Q: What surface of the target does the binder cover?

A: It covers a helical face near the C-terminus of an HTH TetR-type domain-containing protein from Actinomycetota. The binder, an 88-residue minibinder, lays its first and third helices against that face. All structures and binding effects here are computed, not measured.

Q: The target sequence is: MSTGQSETGQESDATVELEQNRSSWRWSRTADTQRMLLDAAREVFIEHGYAKASVAEVVERANSSVGSLYHHFGDKTGLYMALWDQWMSSQEERAAEAVAVARRAGESDSMTLFAAGARGYLEGAWETRSIGRLFYDRDGPSGFDAMRRQRRYRWLKQNTLLLHSPDQPAGRLTVAILTTIIGEAGQEIMGSADLGEAEQLTDAAVSIITHLVKAEVVSEVLGKS

The starting binder is: DDDDDDNLEIVKAAKPYIEAIYELYKESGNSAGEEAIDAAYASLIKLVDEIEEKGEATDDDVERIIRLIIRYLKAFLKDKFGLDDDDD

The predicted pose of the binder on its target:
């Protein structure tokens, strides 16, 4: 933070201050516009579904314009993909935080830490179900399934690191199976009728994961620490 | 080749997973979907055994095994914990 000319010239200081304020204001306004468009899109997509959602309604709710939406997101598909990326990132953060909490509580076993992360993800699926269901109702843009599969590779990599899985066929299979259980269970949890059902599904999925990570085949592949 | 050896190792590793899932299903008590789960288990074990007898596994074999394990797990979750639609 530089204030290098405040002592030398009153006119110069005022001019610099105004330019800094304008630049900061434009930056803040652009970021706010993106957030407002995403928030509006979330509401519109949840209310109408992707196919029936109107770009006009999104921009109206956001106090923005079609031109601005096009500039930041390209089109309705781009807006949907941005919402999905935001949701997936928040779910990954929930899982990571659950792992971090367990580590701070003294847990060091990688398989137990993995189960903690899985629970964090699954609890997040219930909490964010209103937006999460949008991505699994088959009403999204063409090509979305391929993008979901592409994002899965990031999950596989993160879980490989967490589990200390060897880069060998059996290790890759183990991580793939465990990661798939989490994803499938989360999808079912988002469709639960109430919290009680969601909690039962969460407990069931974590129990399956815990049972599998204790199985002799997993212990031999991943090791016990 | 080396890829075929790796694939066969994956197929061999899958069998204990299939068994562990089935054991968990049986320990949790049986339900209306037991016949379907038993059939899925039997089909999956048969496929694994056939590939092991062949002594080699293609990339397609591995992909099929993984997809079938996923379907098997999904069926287990739906049957055991009431995940099916409410379209009685």
């Amino acid at each position: 933070m530089s204030t290098g000319q405040s002592e030398t010239g009153q006119e110069s200081d005022a001019t610099v201050e105004l330019e800094q304020n304008r630049s900061s204001w434009r930056w803040s306004r652009t970021a706010d516009t993106q957030r407002m468009l995403l928030d509006a899109a979330r509401e519109v997509f949840i209310e109408h579904g992707y196919a029936k959602a109107s770009v006009a309604e999104v921009v109206e709710r956001a106090n923005s314009s079609v031109g601005s939406l096009y500039h930041h997101f390209g089109d309705k598909t781009g807006l949907y993909m941005a919402l999905w990326d935001q949701w997936m990132s928040s779910q990954e953060e929930r899982a990571a935080e659950a792992v971090a909490v367990a580590r701070r509580a003294g847990e060091s076993d990688s398989m137990t830490l993995f189960a903690a992360g899985a629970r964090g993800y699954l609890e997040g699926a219930w909490e964010t179900r209103s937006i999460g269901r949008l991505f699994y109702d088959r009403d999204g843009p063409s090509g979305f399934d391929a993008m979901r599969r592409q994002r899965r590779y990031r999950w596989l990599k993160q879980n490989t690191l967490l589990l200390h899985s060897p880069d060998q066929p059996a290790g890759r299979l183990t991580v793939a199976i465990l990661t798939t259980i989490i994803g499938e269970a989360g999808q079912e949890i988002m469709g639960s009728a109430d919290l009680g059902e969601a909690e039962q599904l969460t407990d069931a999925a974590v129990s399956i994961i815990t049972h599998l990570v204790k199985a002799e085949v997993v212990s031999e592949v991943l090791g016990k620490s | 080749d080396d890829d075929d050896d790796d694939n066969l190792e994956i197929v061999k590793a899958a069998k204990p997973y299939i068994e562990a899932i089935y054991e968990l299903y049986k320990e949790s008590g049986n339900s209306a979907g037991e016949e379907a789960i038993d059939a899925a288990y039997a089909s999956l074990i048969k496929l694994v055994d056939e590939i092991e007898e062949k002594g080699e596994a293609t990339d397609d074999d591995v992909e099929r095994i993984i997809r079938l394990i996923i379907r098997y797990l999904k069926a287990f979750l739906k049957d055991k914990f009431g995940l099916d639609d409410d379209d009685d």

Each variant is compared with the parent sequence, the best design so far. What does the replacement L77Q do in the binder's third helix?

A: It is predicted to diminish binding. Leu77 rests against the target's Ile208, while the glutamine variant has no reliable docked structure. A polar amide probably suits this greasy spot poorly. Leucine stays.

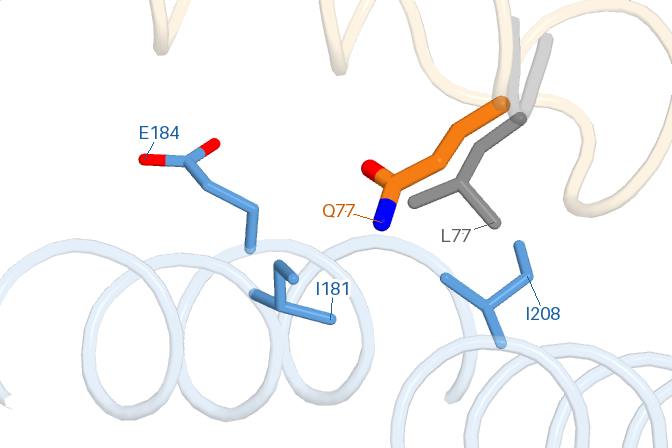
L77Q near the target's Ile181, Glu184 and Ile208, with the old side chain gray, the new one orange and target residues blue. Only one of the repeated predictions is pictured each time, with dashes for its possible hydrogen bonds; the discussion ignores those that don't recur across predictions.

Q: And K78R, next door?

A: Predicted binding is about the same. Neither lysine nor arginine holds a lasting contact with the target, and the charge is unchanged, so the parent sequence stands.

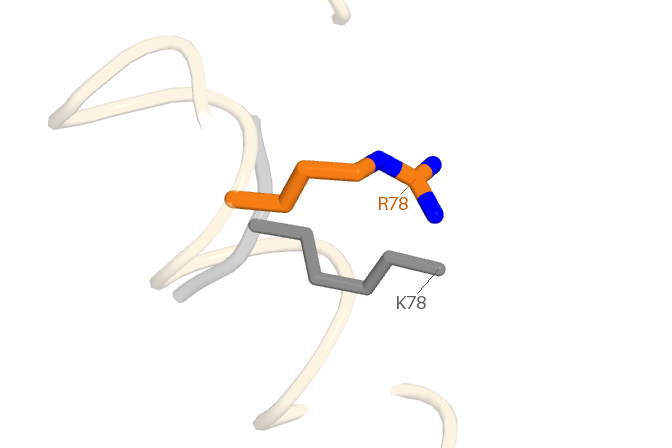
K78R, with no target residue near enough to draw.

Q: How does E9L fare in the first helix?

A: This variant is predicted to bind much more weakly and is dropped. The binder's Glu9 lies against the target's Pro169, and with leucine the binder's placement becomes uncertain. That contact alone does not explain so large a loss.

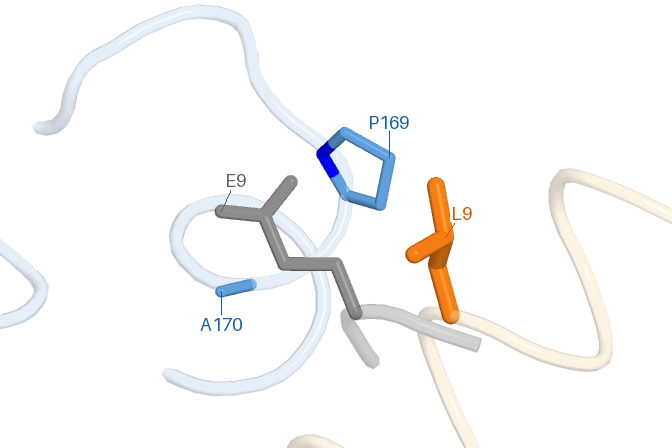
E9L beside the target's Pro169 and Ala170.

Q: What about I10A with K74A?

A: The pair is computed to be unfavorable and is discarded. In the parent sequence, Ile10 covers the target's Pro169 and Leu173, and Lys74 forms a salt bridge with its Glu184. Alanine can supply neither that bulk nor that charge, and no dependable complex emerges. Either loss could be responsible.

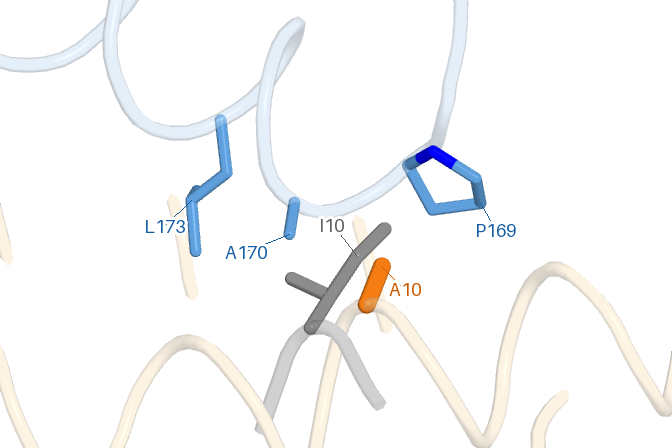
I10A near the target's Pro169, Ala170 and Leu173.

Q: What happens with A14T?

A: Weaker binding is predicted, so alanine remains. The binder's Ala14 only grazes the target's Leu173, and the threonine variant cannot be placed with confidence. Threonine branches close to the backbone, which may crowd this spot or unsettle the helix.

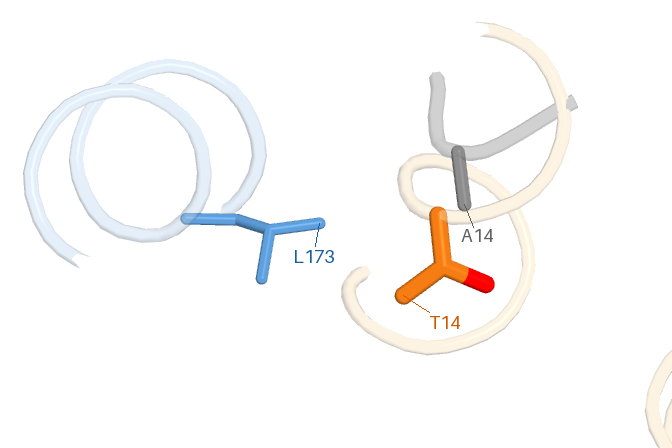
A14T next to the target's Leu173.

Q: And I21F, farther along that helix?

A: It is predicted to diminish binding and is not kept. The binder's Ile21 nestles against the target's Leu212, whereas phenylalanine leaves the docking in doubt. Both are hydrophobic, so the ring's size or shape is the likelier problem.

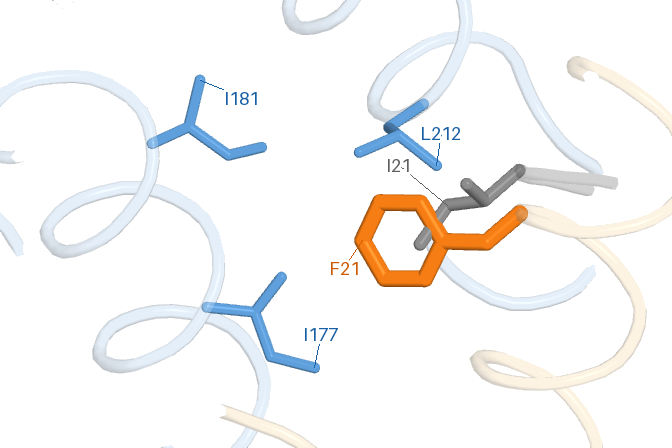
I21F near the target's Ile177, Ile181 and Leu212.

Q: What does F81A do at the end of the third helix?

A: This variant is predicted to bind more tightly and becomes the parent sequence. Phe81 lies on the target's Leu201 and Ala204, while alanine meets Gln200 and Leu201. The binder's Leu77 now reaches Leu201 and Ala204, and its Lys74 gains a salt bridge to the target's Glu188. Removing the ring may let the helix settle closer.

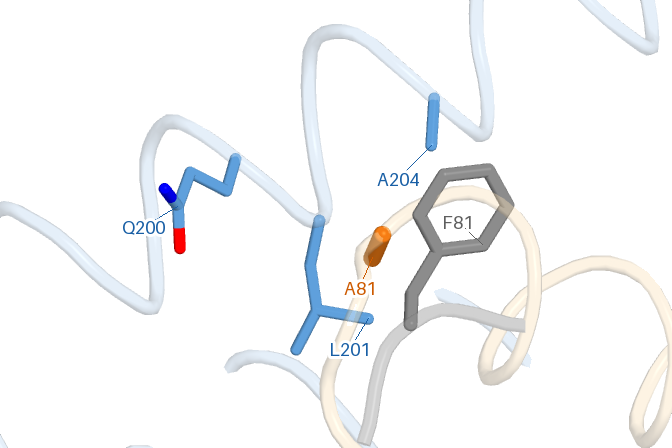
F81A by the target's Gln200, Leu201 and Ala204.

Q: How about I66M together with K80L?

A: The pair is predicted to boost binding, and both are carried forward. Methionine keeps isoleucine's contact with the target's Leu173, and leucine keeps lysine's with Ala204 and Ile208. Elsewhere, the binder's Ile69 leaves the target's Ile177, and the bridge to Glu188 goes. The contacts therefore do not explain the gain. Leucine plausibly suits its nonpolar neighbors better than a charged lysine, but neither replacement is isolated.

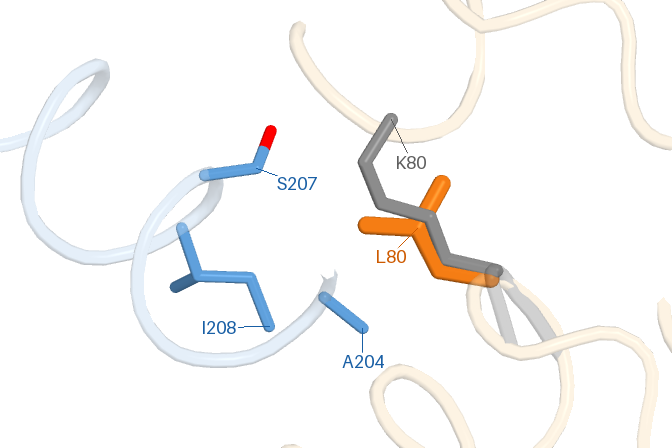
K80L beside the target's Ala204, Ser207 and Ile208.

Q: What comes of I21Y and L24Y?

A: Together they are computed to be unfavorable, and neither is retained. Position 21 shifts from the target's Leu212 to Ile208, while the binder's Tyr17 picks up Leu212. Position 24 still touches the target's His211 but trades Ile208 for a hydrogen bond to Ser207. Given I21F, the ring at 21 is the likelier culprit.

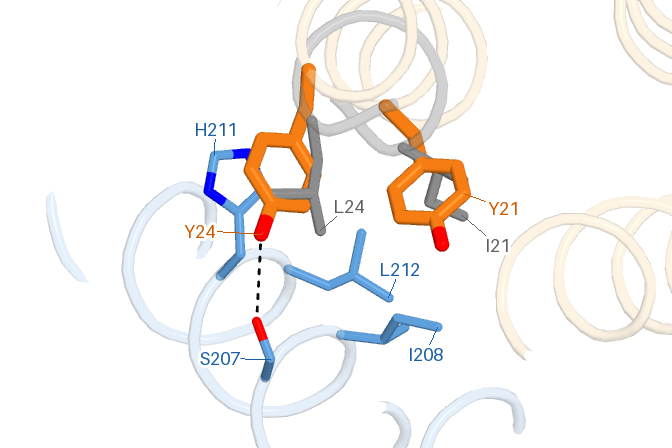
L24Y and I21Y near the target's Ser207, Ile208, His211 and Leu212.

Q: And E9Y with A20L?

A: Binding is predicted to be far weaker, so both are left behind. Tyr9 keeps the target's Pro169 and adds Ala170. Leu20 touches the target's Leu212 and Ala215, but alanine's backbone hydrogen bond to His211 disappears. The binder's Asp6 also leaves Pro169, and its Ile21 leaves Leu212. The added bulk may displace the helix, though E9L suggests that losing glutamate could be enough.

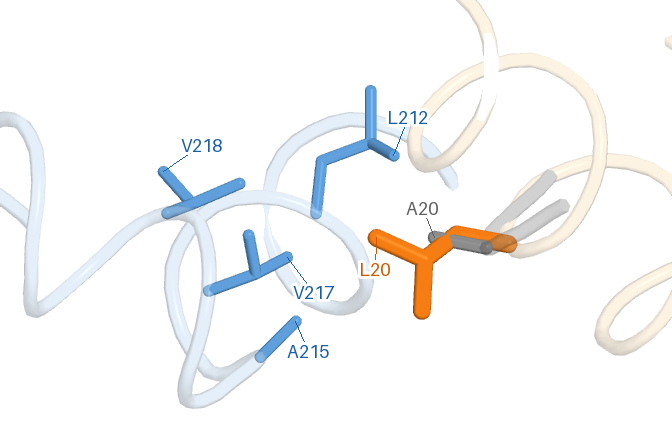
A20L near the target's Leu212, Ala215, Val217 and Val218.

Q: What do L77R and L83M do?

A: They are predicted to diminish binding sharply and are set aside. By now Leu77 sits among the target's Ala185, Leu201, Ala204, Ala205 and Ile208. Arginine loses Leu201 and Ala204 and brings a charge into a nonpolar pocket, which is probably costly. In the following loop, Met83 fails to hold leucine's contacts with the target's Glu197 and Leu201. The Lys74 bridge to Glu184 breaks too, so the blame may be shared.

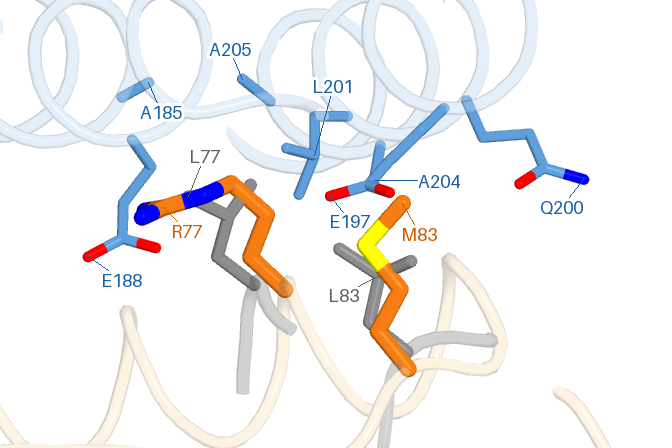
L77R and L83M near the target's Ala185, Glu197, Leu201, Ala204 and Ala205.

Q: How does I10V with L77M compare?

A: The combination is computed to be roughly neutral and is not adopted. Valine preserves isoleucine's contacts with the target's Pro169 and Leu173. Methionine occupies much the same pocket as leucine, exchanging the target's Ile208 for Glu188. Both remain hydrophobic, which may be why they are tolerated.

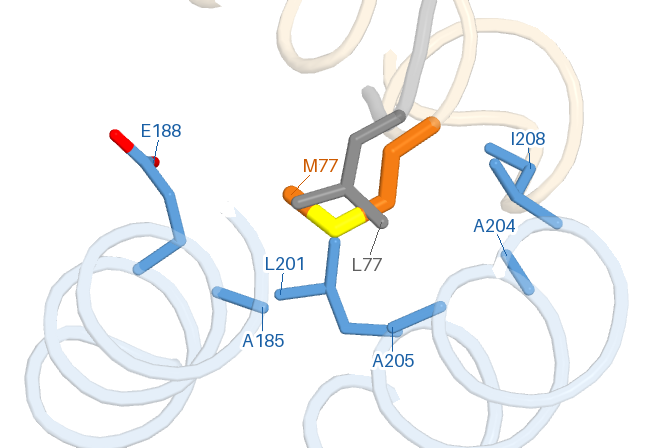
L77M among the target's Ala185, Glu188, Leu201, Ala204, Ala205 and Ile208.

Q: What about I70A with K74R?

A: Tighter binding is predicted, and this variant becomes the parent sequence. Ala70 keeps isoleucine's contact with the target's Glu184 but releases Thr180, which the binder's Leu73 takes up. Where Lys74 bridges only to Glu184, arginine pairs with the target's Glu184 and Glu188 and hydrogen-bonds to Gln187, although the binder's Lys78 loses its own bridge to Glu188. Arginine's broad charged tip suits this acidic patch, and alanine may give it room, but their contributions cannot be separated.

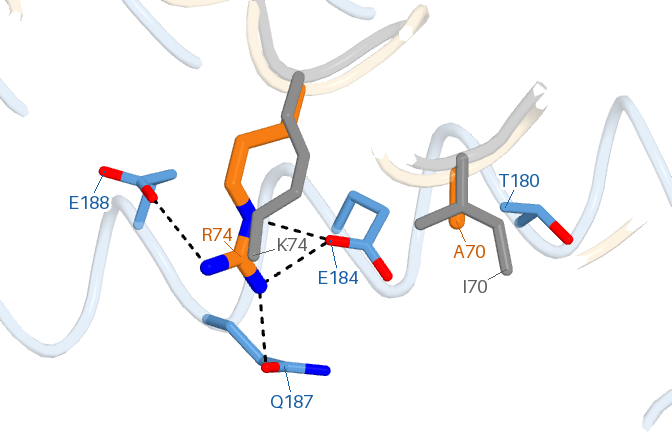
K74R and I70A facing the target's Thr180, Glu184, Gln187 and Glu188.

Q: And E63V with M66I?

A: The variant is predicted to bind more weakly, so the parent sequence holds. Position 63 has no persistent target contact with either residue. Met66 now leans on the target's Ala176, whereas isoleucine merely brushes Leu173 and Thr180. Methionine's reach may help, though an effect from position 63 cannot be excluded.

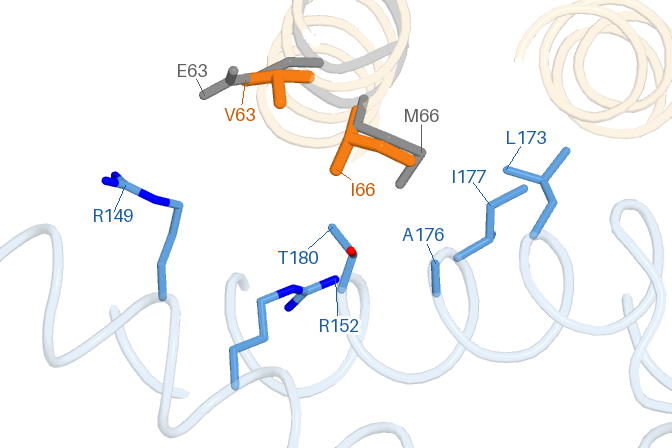
M66I and E63V near the target's Arg149, Arg152, Leu173, Ala176 and Thr180.

Q: What follows from A20E and K78R?

A: Predicted binding hardly changes, and neither is kept. Ala20 only skims the target's His211 and Leu212, while glutamate touches both, reaches Ala215 and hydrogen-bonds to His211. Arg78 turns lysine's contact with the target's Glu188 into a salt bridge, but the binder's Arg74 loses its hydrogen bond to Gln187. The gains and losses may cancel.

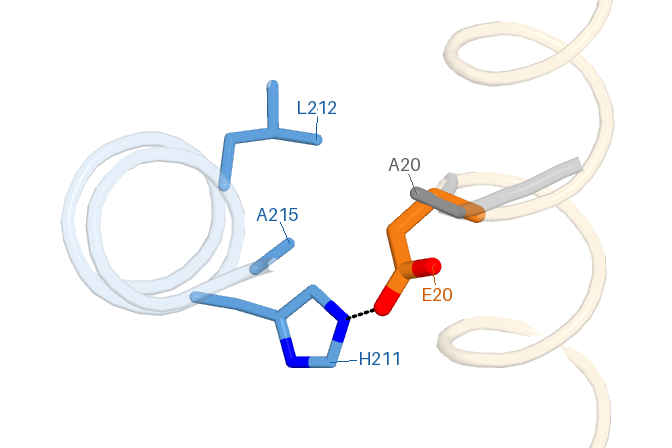
A20E beside the target's His211, Leu212 and Ala215.

Q: How do D6Y and L24Y fare?

A: They are computed to make little difference and are passed over. Tyr6 keeps the target's Pro169 and adds Gln168, but replaces aspartate's salt bridge to Arg172 with a hydrogen bond. Tyr24 retains leucine's contacts with the target's Ile208 and His211 and hydrogen-bonds to Ser207. Its tolerance here again points to position 21 as the trouble in the double-tyrosine variant at 21 and 24.

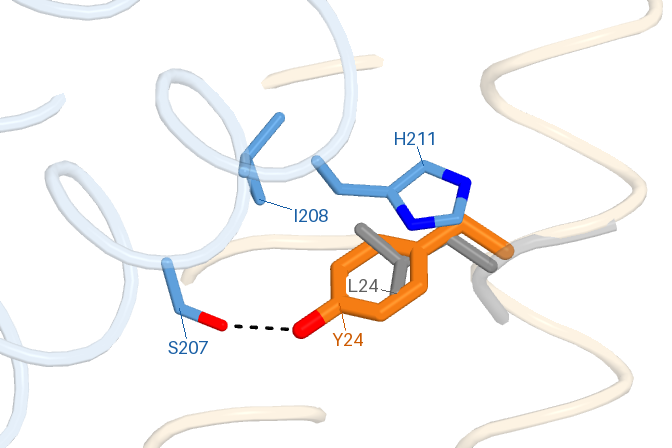
L24Y alongside the target's Ser207, Ile208 and His211.

Q: What about A14P with L73W?

A: This pair is computed to be strongly unfavorable and is dropped. The binder's Ala14 lies just at the target's Leu173, and its Leu73 fits against Thr180 and Ile181. The variant has no trustworthy bound arrangement. Proline can break a helix and tryptophan could overfill the space, so either might be the cause.

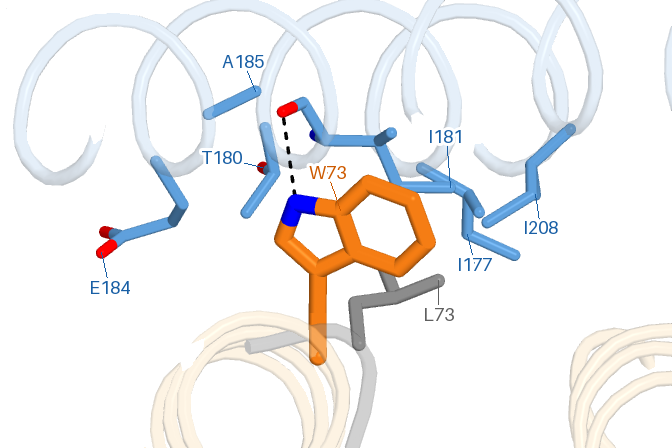
L73W near the target's Ile177, Thr180, Ile181, Glu184, Ala185 and Ile208.

Q: And D6L with A20P?

A: They are predicted to diminish binding greatly and are discarded. Leu6 still touches the target's Pro169 and Arg172 but cannot form aspartate's salt bridge. Pro20 drifts from the target's His211 and Leu212 to graze Val217, and the binder's Ala13 leaves Ala170. Since the D6Y variant tolerates losing that bridge, distortion of the helix by proline seems the likelier cause.

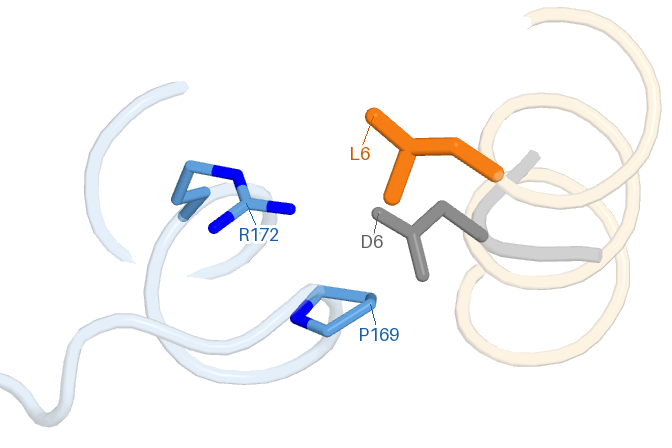
D6L beside the target's Pro169 and Arg172.

Q: Which design is best overall?

A: The one carrying F81A, I66M, K80L, I70A and K74R. It is predicted to bind far more tightly than the starting binder, with a confidently modelled interface.

Its sequence is: DDDDDDNLEIVKAAKPYIEAIYELYKESGNSAGEEAIDAAYASLIKLVDEIEEKGEATDDDVERIMRLIARYLRAFLKDLAGLDDDDD

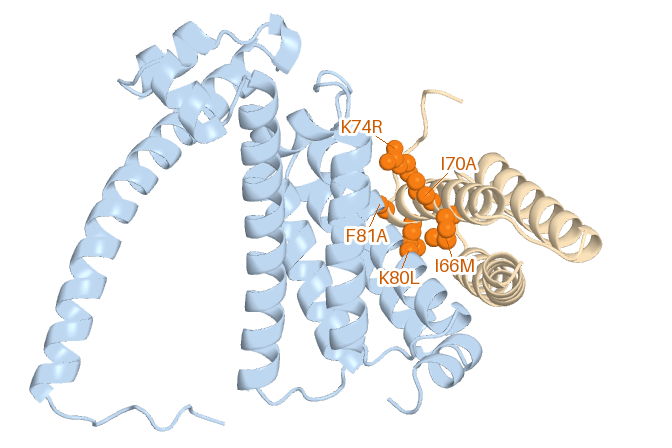
The final complex, with the target pale blue, the binder pale orange and side chains that differ from the start as orange spheres.

Q: What does this target want from a binder?

A: The predictions favor a largely hydrophobic face with a positive charge beside it. On the binder's third helix, that means leucine or methionine at 77, in the pocket around the target's Ala185, Ala204 and Ala205, with leucine at 73 and a small residue at 81. Met66 with Leu80 is favored as a pair, as is Ala70 with Arg74, the arginine facing the target's Glu184 and Glu188.

On the first helix, they favor keeping Glu9, a branched hydrophobic residue at 10 over the target's Pro169 and Leu173, alanine at 14, and isoleucine at 21 against its Leu212. The binder's Tyr17 hydrogen-bonds to the target's Thr174 and lies on Ile177 and Val218, but no variant tests it. Binder positions 6, 24 and 78 appear more forgiving.

The predictions disfavor polar or charged residues at 77, aromatic rings at 21 and hydrophobic replacements at 9. Prolines in the first helix and tryptophan at 73 also look risky, though they appear only in paired replacements. Extra contacts alone do not ensure tighter predicted binding.